Designing a minibinder for a stress-response A/B barrel protein

A phenylalanine on a strand, neighbouring a stretch of helix, is the landmark of this site. The target is a stress-response A/B barrel domain-containing protein from Pentapetalae, possibly just one domain of it. All structures and binding effects here are computed by a model, and none is measured in a laboratory.

Target sequence: MAEQWVSPPMQICTSPYIEMQILSNKGETNESDPFRSWSVITNGFKHLVVVKFKEDVVVEEILKGMEKLVSEVDAVKSFEWGQDIESQEMLRQGYTHAFLMTFEKKEDYTAFTSHPSHIEFSATFVTAIDKFVVLDFPSVLAKSPA

Starting binder, 71 residues in two helices joined by a loop: QNESLKEAFRALITFVIIIIKMYLKAKKNKGGDDDDDEGGISEEQFQMMMQIAIRQFRNIMEQLKQEQQQQ

This is the structural model for those sequences.
Amino acid sequence: MAEQWVSPPMQICTSPYIEMQILSNKGETNESDPFRSWSVITNGFKHLVVVKFKEDVVVEEILKGMEKLVSEVDAVKSFEWGQDIESQEMLRQGYTHAFLMTFEKKEDYTAFTSHPSHIEFSATFVTAIDKFVVLDFPSVLAKSPA
Amino acid sequence: QNESLKEAFRALITFVIIIIKMYLKAKKNKGGDDDDDEGGISEEQFQMMMQIAIRQFRNIMEQLKQEQQQQ
């Protein structure tokens, strides 16, 4: 495939370009252009939230609200969460839960975060937490699943 | 389209009001009791939550601009 990103800005929404492929390299001839195989593995865009819930919070109710939000917004490709059970206190730094949402692309993440249901849920969510960390990033699949 | 963005704006205003109320509640309750502010938030938490609100506002404005340009 001799696709080069040099010219057309108008090809943003086609399927062959859904990967955030960095088809910027020209003149590279090692194992050559990293875009040549198009097996560049991206695993979409990730929204990771790690929190410490307040002691009085019924976490199950927060999780039900989060599941409802995810079911209302088709842009979310997957949602998973977990409670820490293994980390030593110093490594955990008080955080207790992690939530991970996966989107096919960043535009889907933007649509999710600007969705009225997400904004409304955020107001409830912030009343339930002591502290949190948010990371939003394009995911790179470094090891294929077995 | 524009109606969904208007709903997003209203939700954002509500979100900001809630955060401000939580912050002000914490300041009022600090006058006499350190253990009695479970409904409030610290200055640091307030600042972090306002950053979330600012990000949401920017996203709504970007969506609004895109919809206006598609006319």
């Amino acid at each position: 495939m001799a696709e080069q990103w040099v010219s057309p800005p108008m090809q943003i929404c086609t399927s062959p370009y859904i990967e955030m492929q960095i088809l910027s390299n020209k003149g590279e001839t090692n194992e050559s252009d990293p875009f040549r195989s198009w097996s560049v593995i991206t695993n979409g865009f990730k929204h990771l939230v790690v929190v410490k819930f307040k002691e009085d919070v019924v976490v199950e109710e927060i999780l039900k609200g989060m599941e409802k939000l995810v079911s209302e917004v088709d842009a979310v490709k997957s949602f998973e969460w977990g409670q820490d059970i293994e980390s030593q206190e110093m490594l955990r730094q008080g955080y207790t839960h992690a939530f991970l949402m996966t989107f096919e692309k960043k535009e889907d993440y933007t649509a999710f975060t600007s969705h009225p249901s997400h904004i409304e849920f955020s107001a409830t969510f912030v009343t339930a937490i002591d502290k949190f960390v948010v990371l939003d990033f394009p995911s790179v699949l470094a090891k294929s699943p077995a | 389209q524009n109606e969904s963005l208007k709903e997003a704006f209203r939700a954002l205003i509500t979100f900001v009001i809630i955060i401000i109320k939580m912050y002000l509640k914490a300041k009022k309750n600090k006058g006499g009791d350190d253990d009695d502010d479970e409904g409030g938030i610290s200055e640091e938490q307030f600042q972090m939550m306002m950053q979330i609100a600012i990000r949401q506002f920017r996203n709504i404005m970007e969506q609004l601009k895109q919809e206006q340009q598609q006319q």

Each mutant is built on the running best and compared with it. Mutations are always in the binder, and the residues they contact are the target's.

1. Q: What does E7L+F15H+M22R do in helix 1? A: It ranks worse. The model cannot place either this mutant or the starting design reliably on the target, so no contacts explain the result, and no single mutation can be blamed.

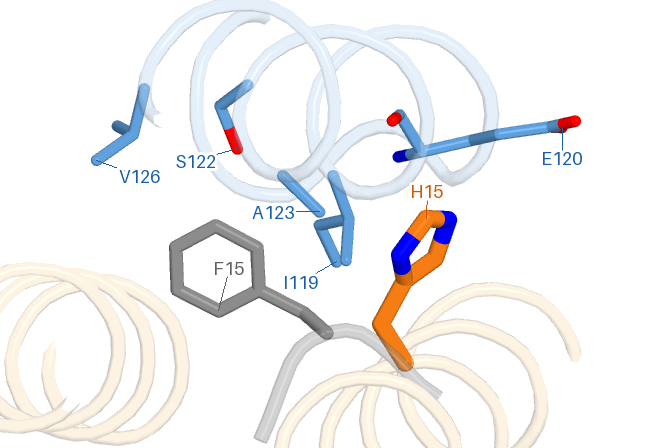
F15H with target I119, S122, A123 and V126, showing the old side chain in gray, the new in orange and target residues in blue. Here and below, any dashes link polar atoms that lie close in one sampled model; the text follows the consensus of the predictions, so the two can differ.

2. Q: How does E7F+E38N+Q63S fare, spanning helix 1, the loop and helix 2? A: It is predicted to be harmful. An aromatic ring replaces one acid and an amide replaces another, but the placement stays uncertain and the three effects cannot be separated.

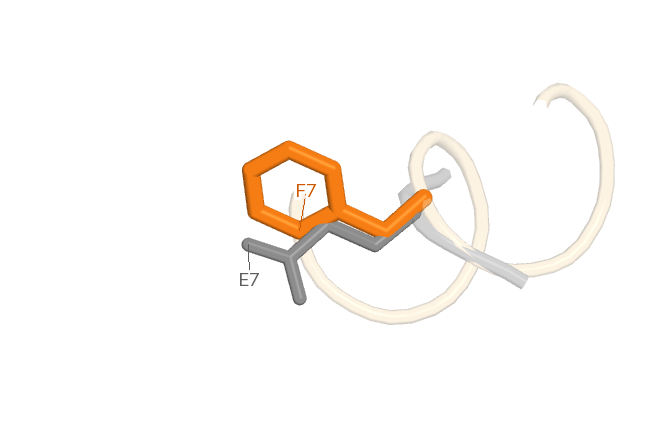
E7F, with the old binder laid onto the new pose and no target residue close enough to draw.

3. Q: What about A11Y in helix 1? A: The model finds it less likely to bind. Tyrosine adds a large ring, yet no dependable binding arrangement emerges.

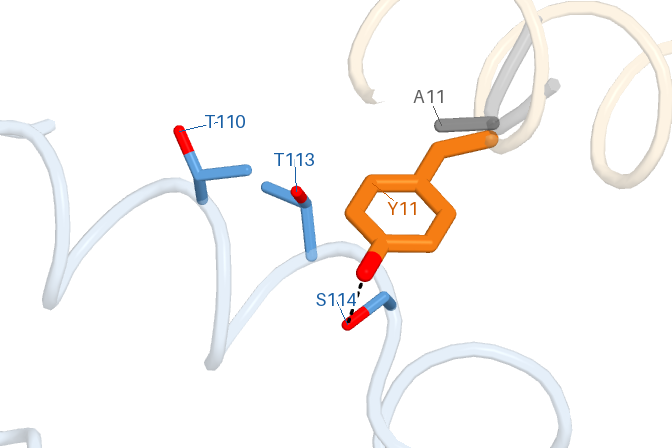
A11Y with target T110, T113 and S114, the old binder laid onto the new pose.

4. Q: What comes of A8E in the same helix? A: It ranks worse. The position gains length and a negative charge, but without a trustworthy pose the reason remains open.

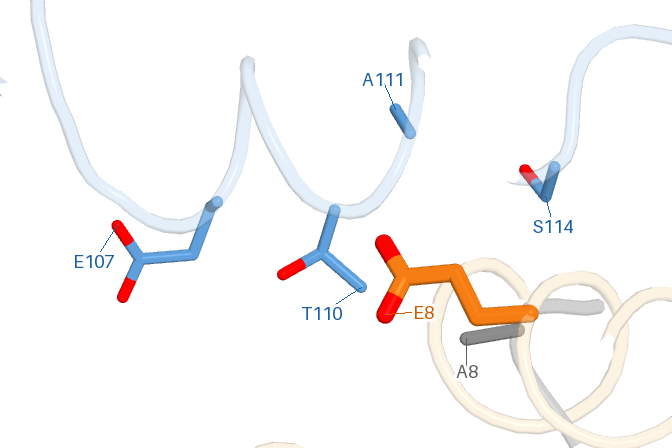
A8E with target E107, T110, A111 and S114, the old binder laid onto the new pose.

5. Q: What is the effect of E38A in the loop? A: The ranking is about unchanged. Removing one charge from this very acidic stretch leaves the placement unresolved, and the mutation is not kept.

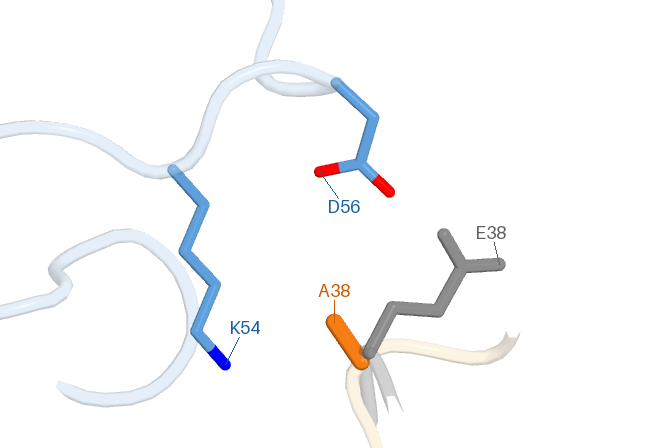
E38A with target K54 and D56.

6. Q: How does I60H do in helix 2? A: It is predicted to be harmful. A hydrophobic side chain becomes a more polar ring, with no reliable contacts to interpret. The starting design remains the running best.

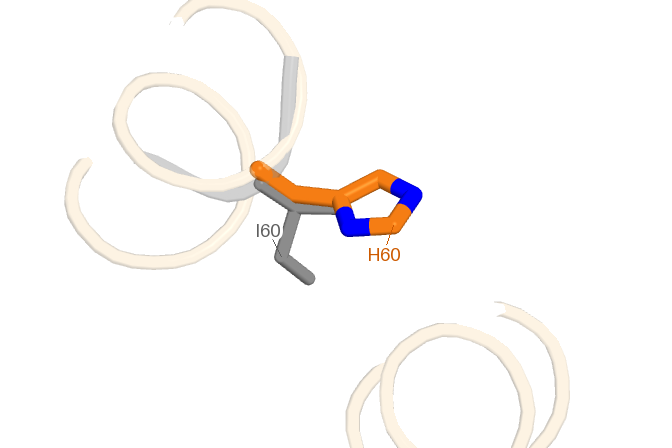
I60H, with the old binder laid onto the new pose and no target residue close enough to draw.

7. Q: What happens with S4M+A8S+T14K in helix 1? A: It ranks better and becomes the running best. The binder now has a credible pose: M4 rests against H115 and P116, and S8 hydrogen bonds to the backbone of S114. K14 makes no lasting contact. Methionine suits proline's nonpolar ring, and serine supplies a hydroxyl that alanine lacks, but the credit belongs to the three mutations as a set.

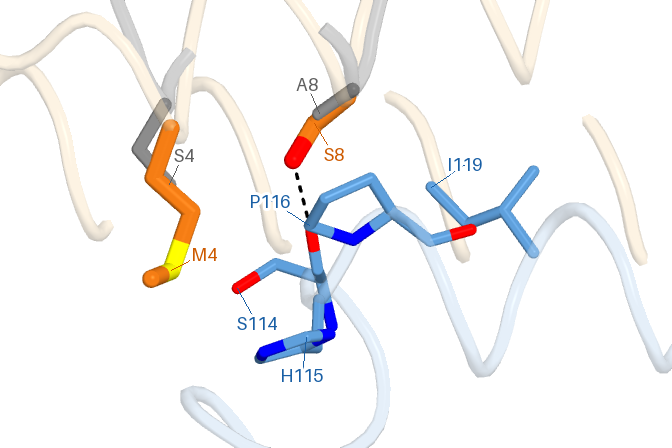
A8S and S4M with target S114, H115, P116 and I119.

8. Q: What follows from E67A, near the end of helix 2? A: It is predicted to be harmless, but brings no gain and is dropped. Neither side chain engages the target steadily.

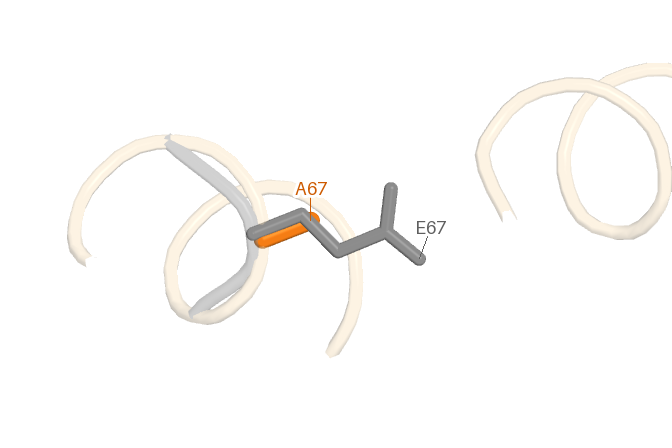
E67A, with the old binder laid onto the new pose and no target residue close enough to draw.

9. Q: What does S8T do in helix 1? A: It ranks far worse. Serine hydrogen bonds to the S114 backbone, whereas with threonine the model loses confidence in the whole pose. Both carry a hydroxyl, so the extra methyl group probably crowds a close approach between the chains.

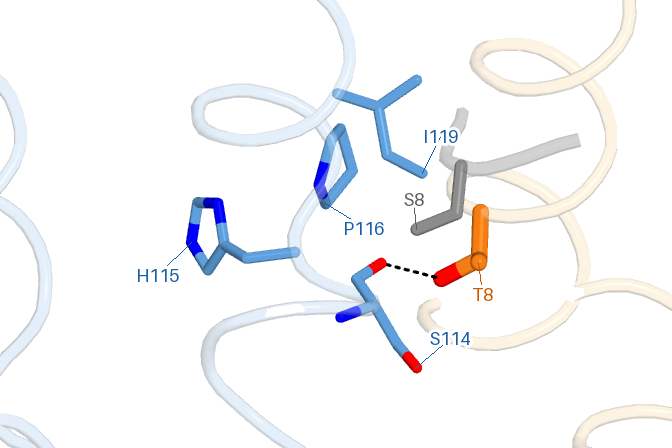
S8T with target S114, H115, P116 and I119.

10. Q: How about E62L in helix 2? A: The ranking hardly moves, and E62 stays. Glutamate lies against T110, while leucine only grazes it. This contact seems to need neither charge nor a close fit.

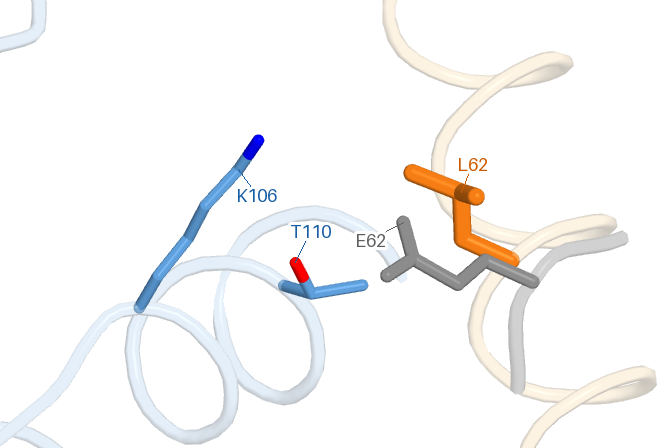
E62L with target K106 and T110.

11. Q: What is the result of F15V in helix 1? A: The modelled interface deteriorates. Phenylalanine covers S122, A123 and V126 along a target helix, but valine reaches only A123. Being hydrophobic is apparently not enough without the ring's reach.

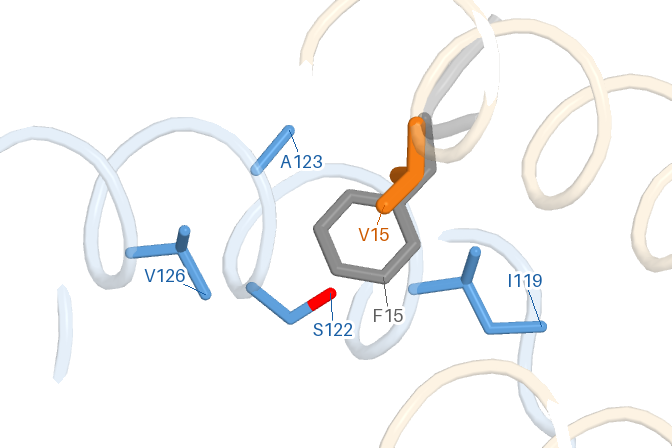
F15V with target I119, S122, A123 and V126.

12. Q: And F15G at the same position? A: It ranks worse, so F15 is retained. Glycine gives up S122 and V126 and merely brushes A123. It may also loosen the helix, though lost coverage is the simpler explanation for both valine and glycine.

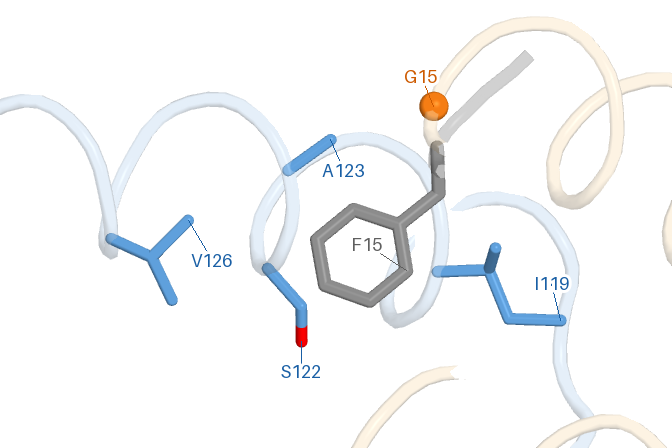
F15G with target I119, S122, A123 and V126.

13. Q: What does Q56M do in helix 2? A: The modelled interface improves greatly, giving a new running best. Glutamine sits against I119 and hydrogen bonds to S122, while methionine keeps only the I119 contact. A flexible nonpolar chain probably suits isoleucine well enough to outweigh the lost bond.

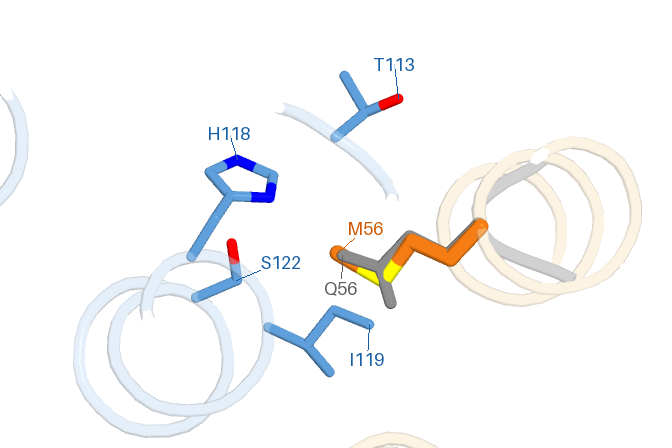
Q56M with target T113, H118, I119 and S122.

14. Q: How does L12V+Q45H+M56W fare across the two helices? A: It is less likely to bind, by the model. V12 meets I119 more fully than leucine does, H45 keeps glutamine's hydrogen bond to the D130 backbone and adds F132, and W56 spreads from I119 onto H118 and S122. Elsewhere, binder Q63 gains a hydrogen bond to S114, but N59 loses its bond to T113 and I60 leaves S114. Bulky tryptophan may displace helix 2, although this mutant isolates none of the changes.

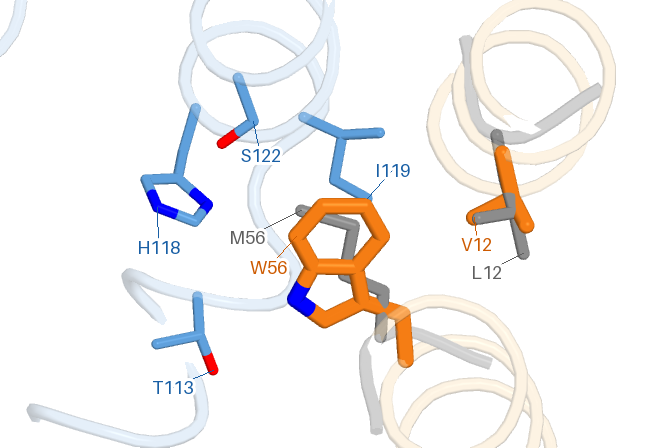
M56W and L12V with target T113, H118, I119 and S122.

15. Q: What comes of A11M in helix 1? A: It ranks about level and is not carried forward. Alanine touches I119, and methionine extends to P116 and E120 as well. There is room for the longer chain, but the added contact brings no clear predicted benefit.

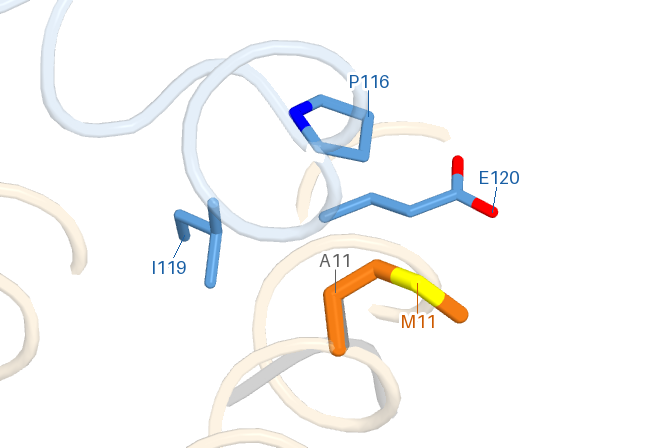
A11M with target P116, I119 and E120.

16. Q: What about Q45M, early in helix 2? A: It is predicted to be helpful and joins the running best. Glutamine's hydrogen bond to the D130 backbone gives way to methionine lying against K131 and F132. The aromatic ring and lysine's hydrocarbon stem plausibly favor a nonpolar partner on this strand.

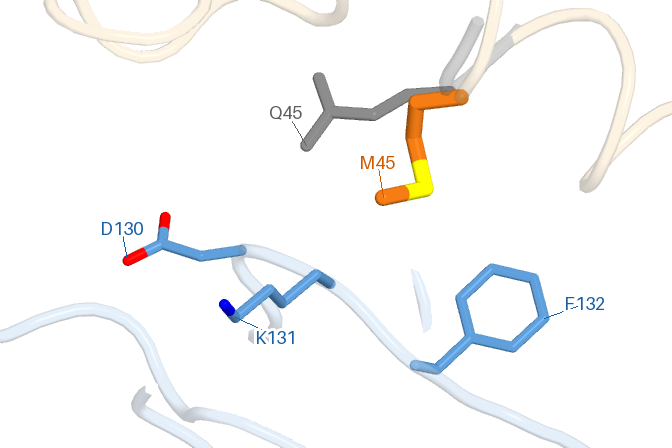
Q45M with target D130, K131 and F132.

17. Q: How does N59A do in helix 2? A: The model finds it more likely to bind, and it is kept. Asparagine touches T110 and hydrogen bonds to T113, whereas alanine nestles against T113 and S114. Its small methyl group may let the binder and target helices fit more snugly.

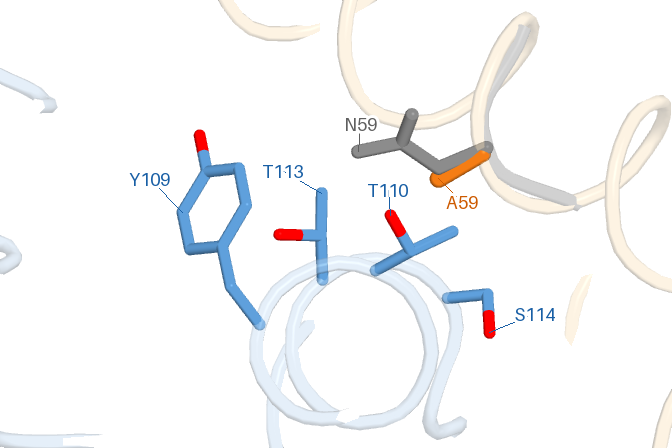
N59A with target Y109, T110, T113 and S114.

18. Q: What happens with A59V at that position? A: It ranks worse, so A59 stays. Valine keeps S114 but trades T113 for T110. Binder M4 gains contact with H115, R55 hydrogen bonds to Y109 and Q63 to S114, while E62 loses T110. These shifts suggest that the branched side chain nudges the binder into a poorer fit. Alanine outranks both larger residues tried here.

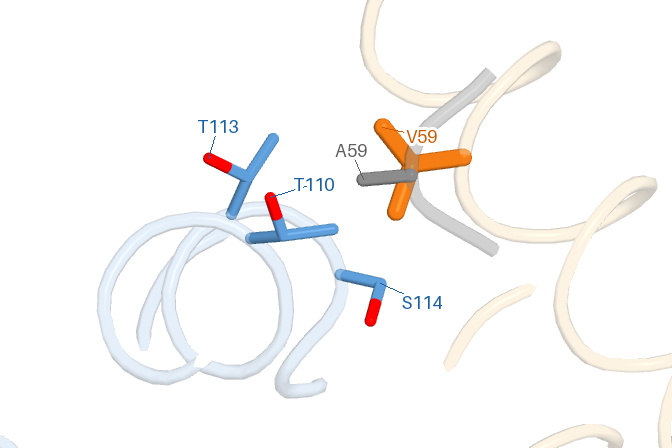
A59V with target T110, T113 and S114.

The overall best is mutant 17, carrying S4M+A8S+T14K+Q45M+Q56M+N59A. It ranks far better than the start, and the model is confident of its interface.

Final sequence: QNEMLKESFRALIKFVIIIIKMYLKAKKNKGGDDDDDEGGISEEMFQMMMQIAIRMFRAIMEQLKQEQQQQ

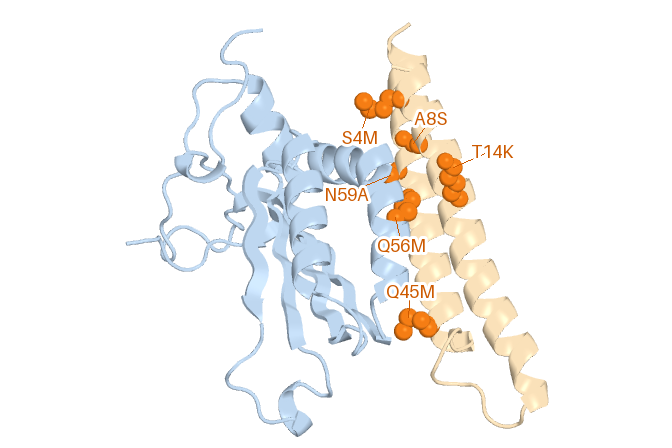
The whole final complex, with the target pale blue, the binder pale orange and side chains that differ from the start as orange spheres.

What does this target want from a binder? The predictions favor mostly nonpolar side chains along its helical face and neighbouring strand. The clearest preferences are methionine at binder position 56 against I119, methionine at 45 against K131 and F132, and a broad ring at 15 over S122, A123 and V126. Near target S114 they favor small residues: serine at 8 to bond with the backbone, and alanine at 59.

Other contacts complete the modelled interface, though their individual worth is less established. Binder M4 and E7 meet P116, A11 meets I119, M22 meets T127, M48 and I52 meet F132, M49 meets V126, I60 meets S114 and E62 meets T110. Binder R55 forms a salt bridge with D136.

The predictions argue against branching at 8 or 59 and against shrinking F15. They also caution against prizing hydrogen bonds for their own sake, since the mutations kept at 45, 56 and 59 each give one up and rank better.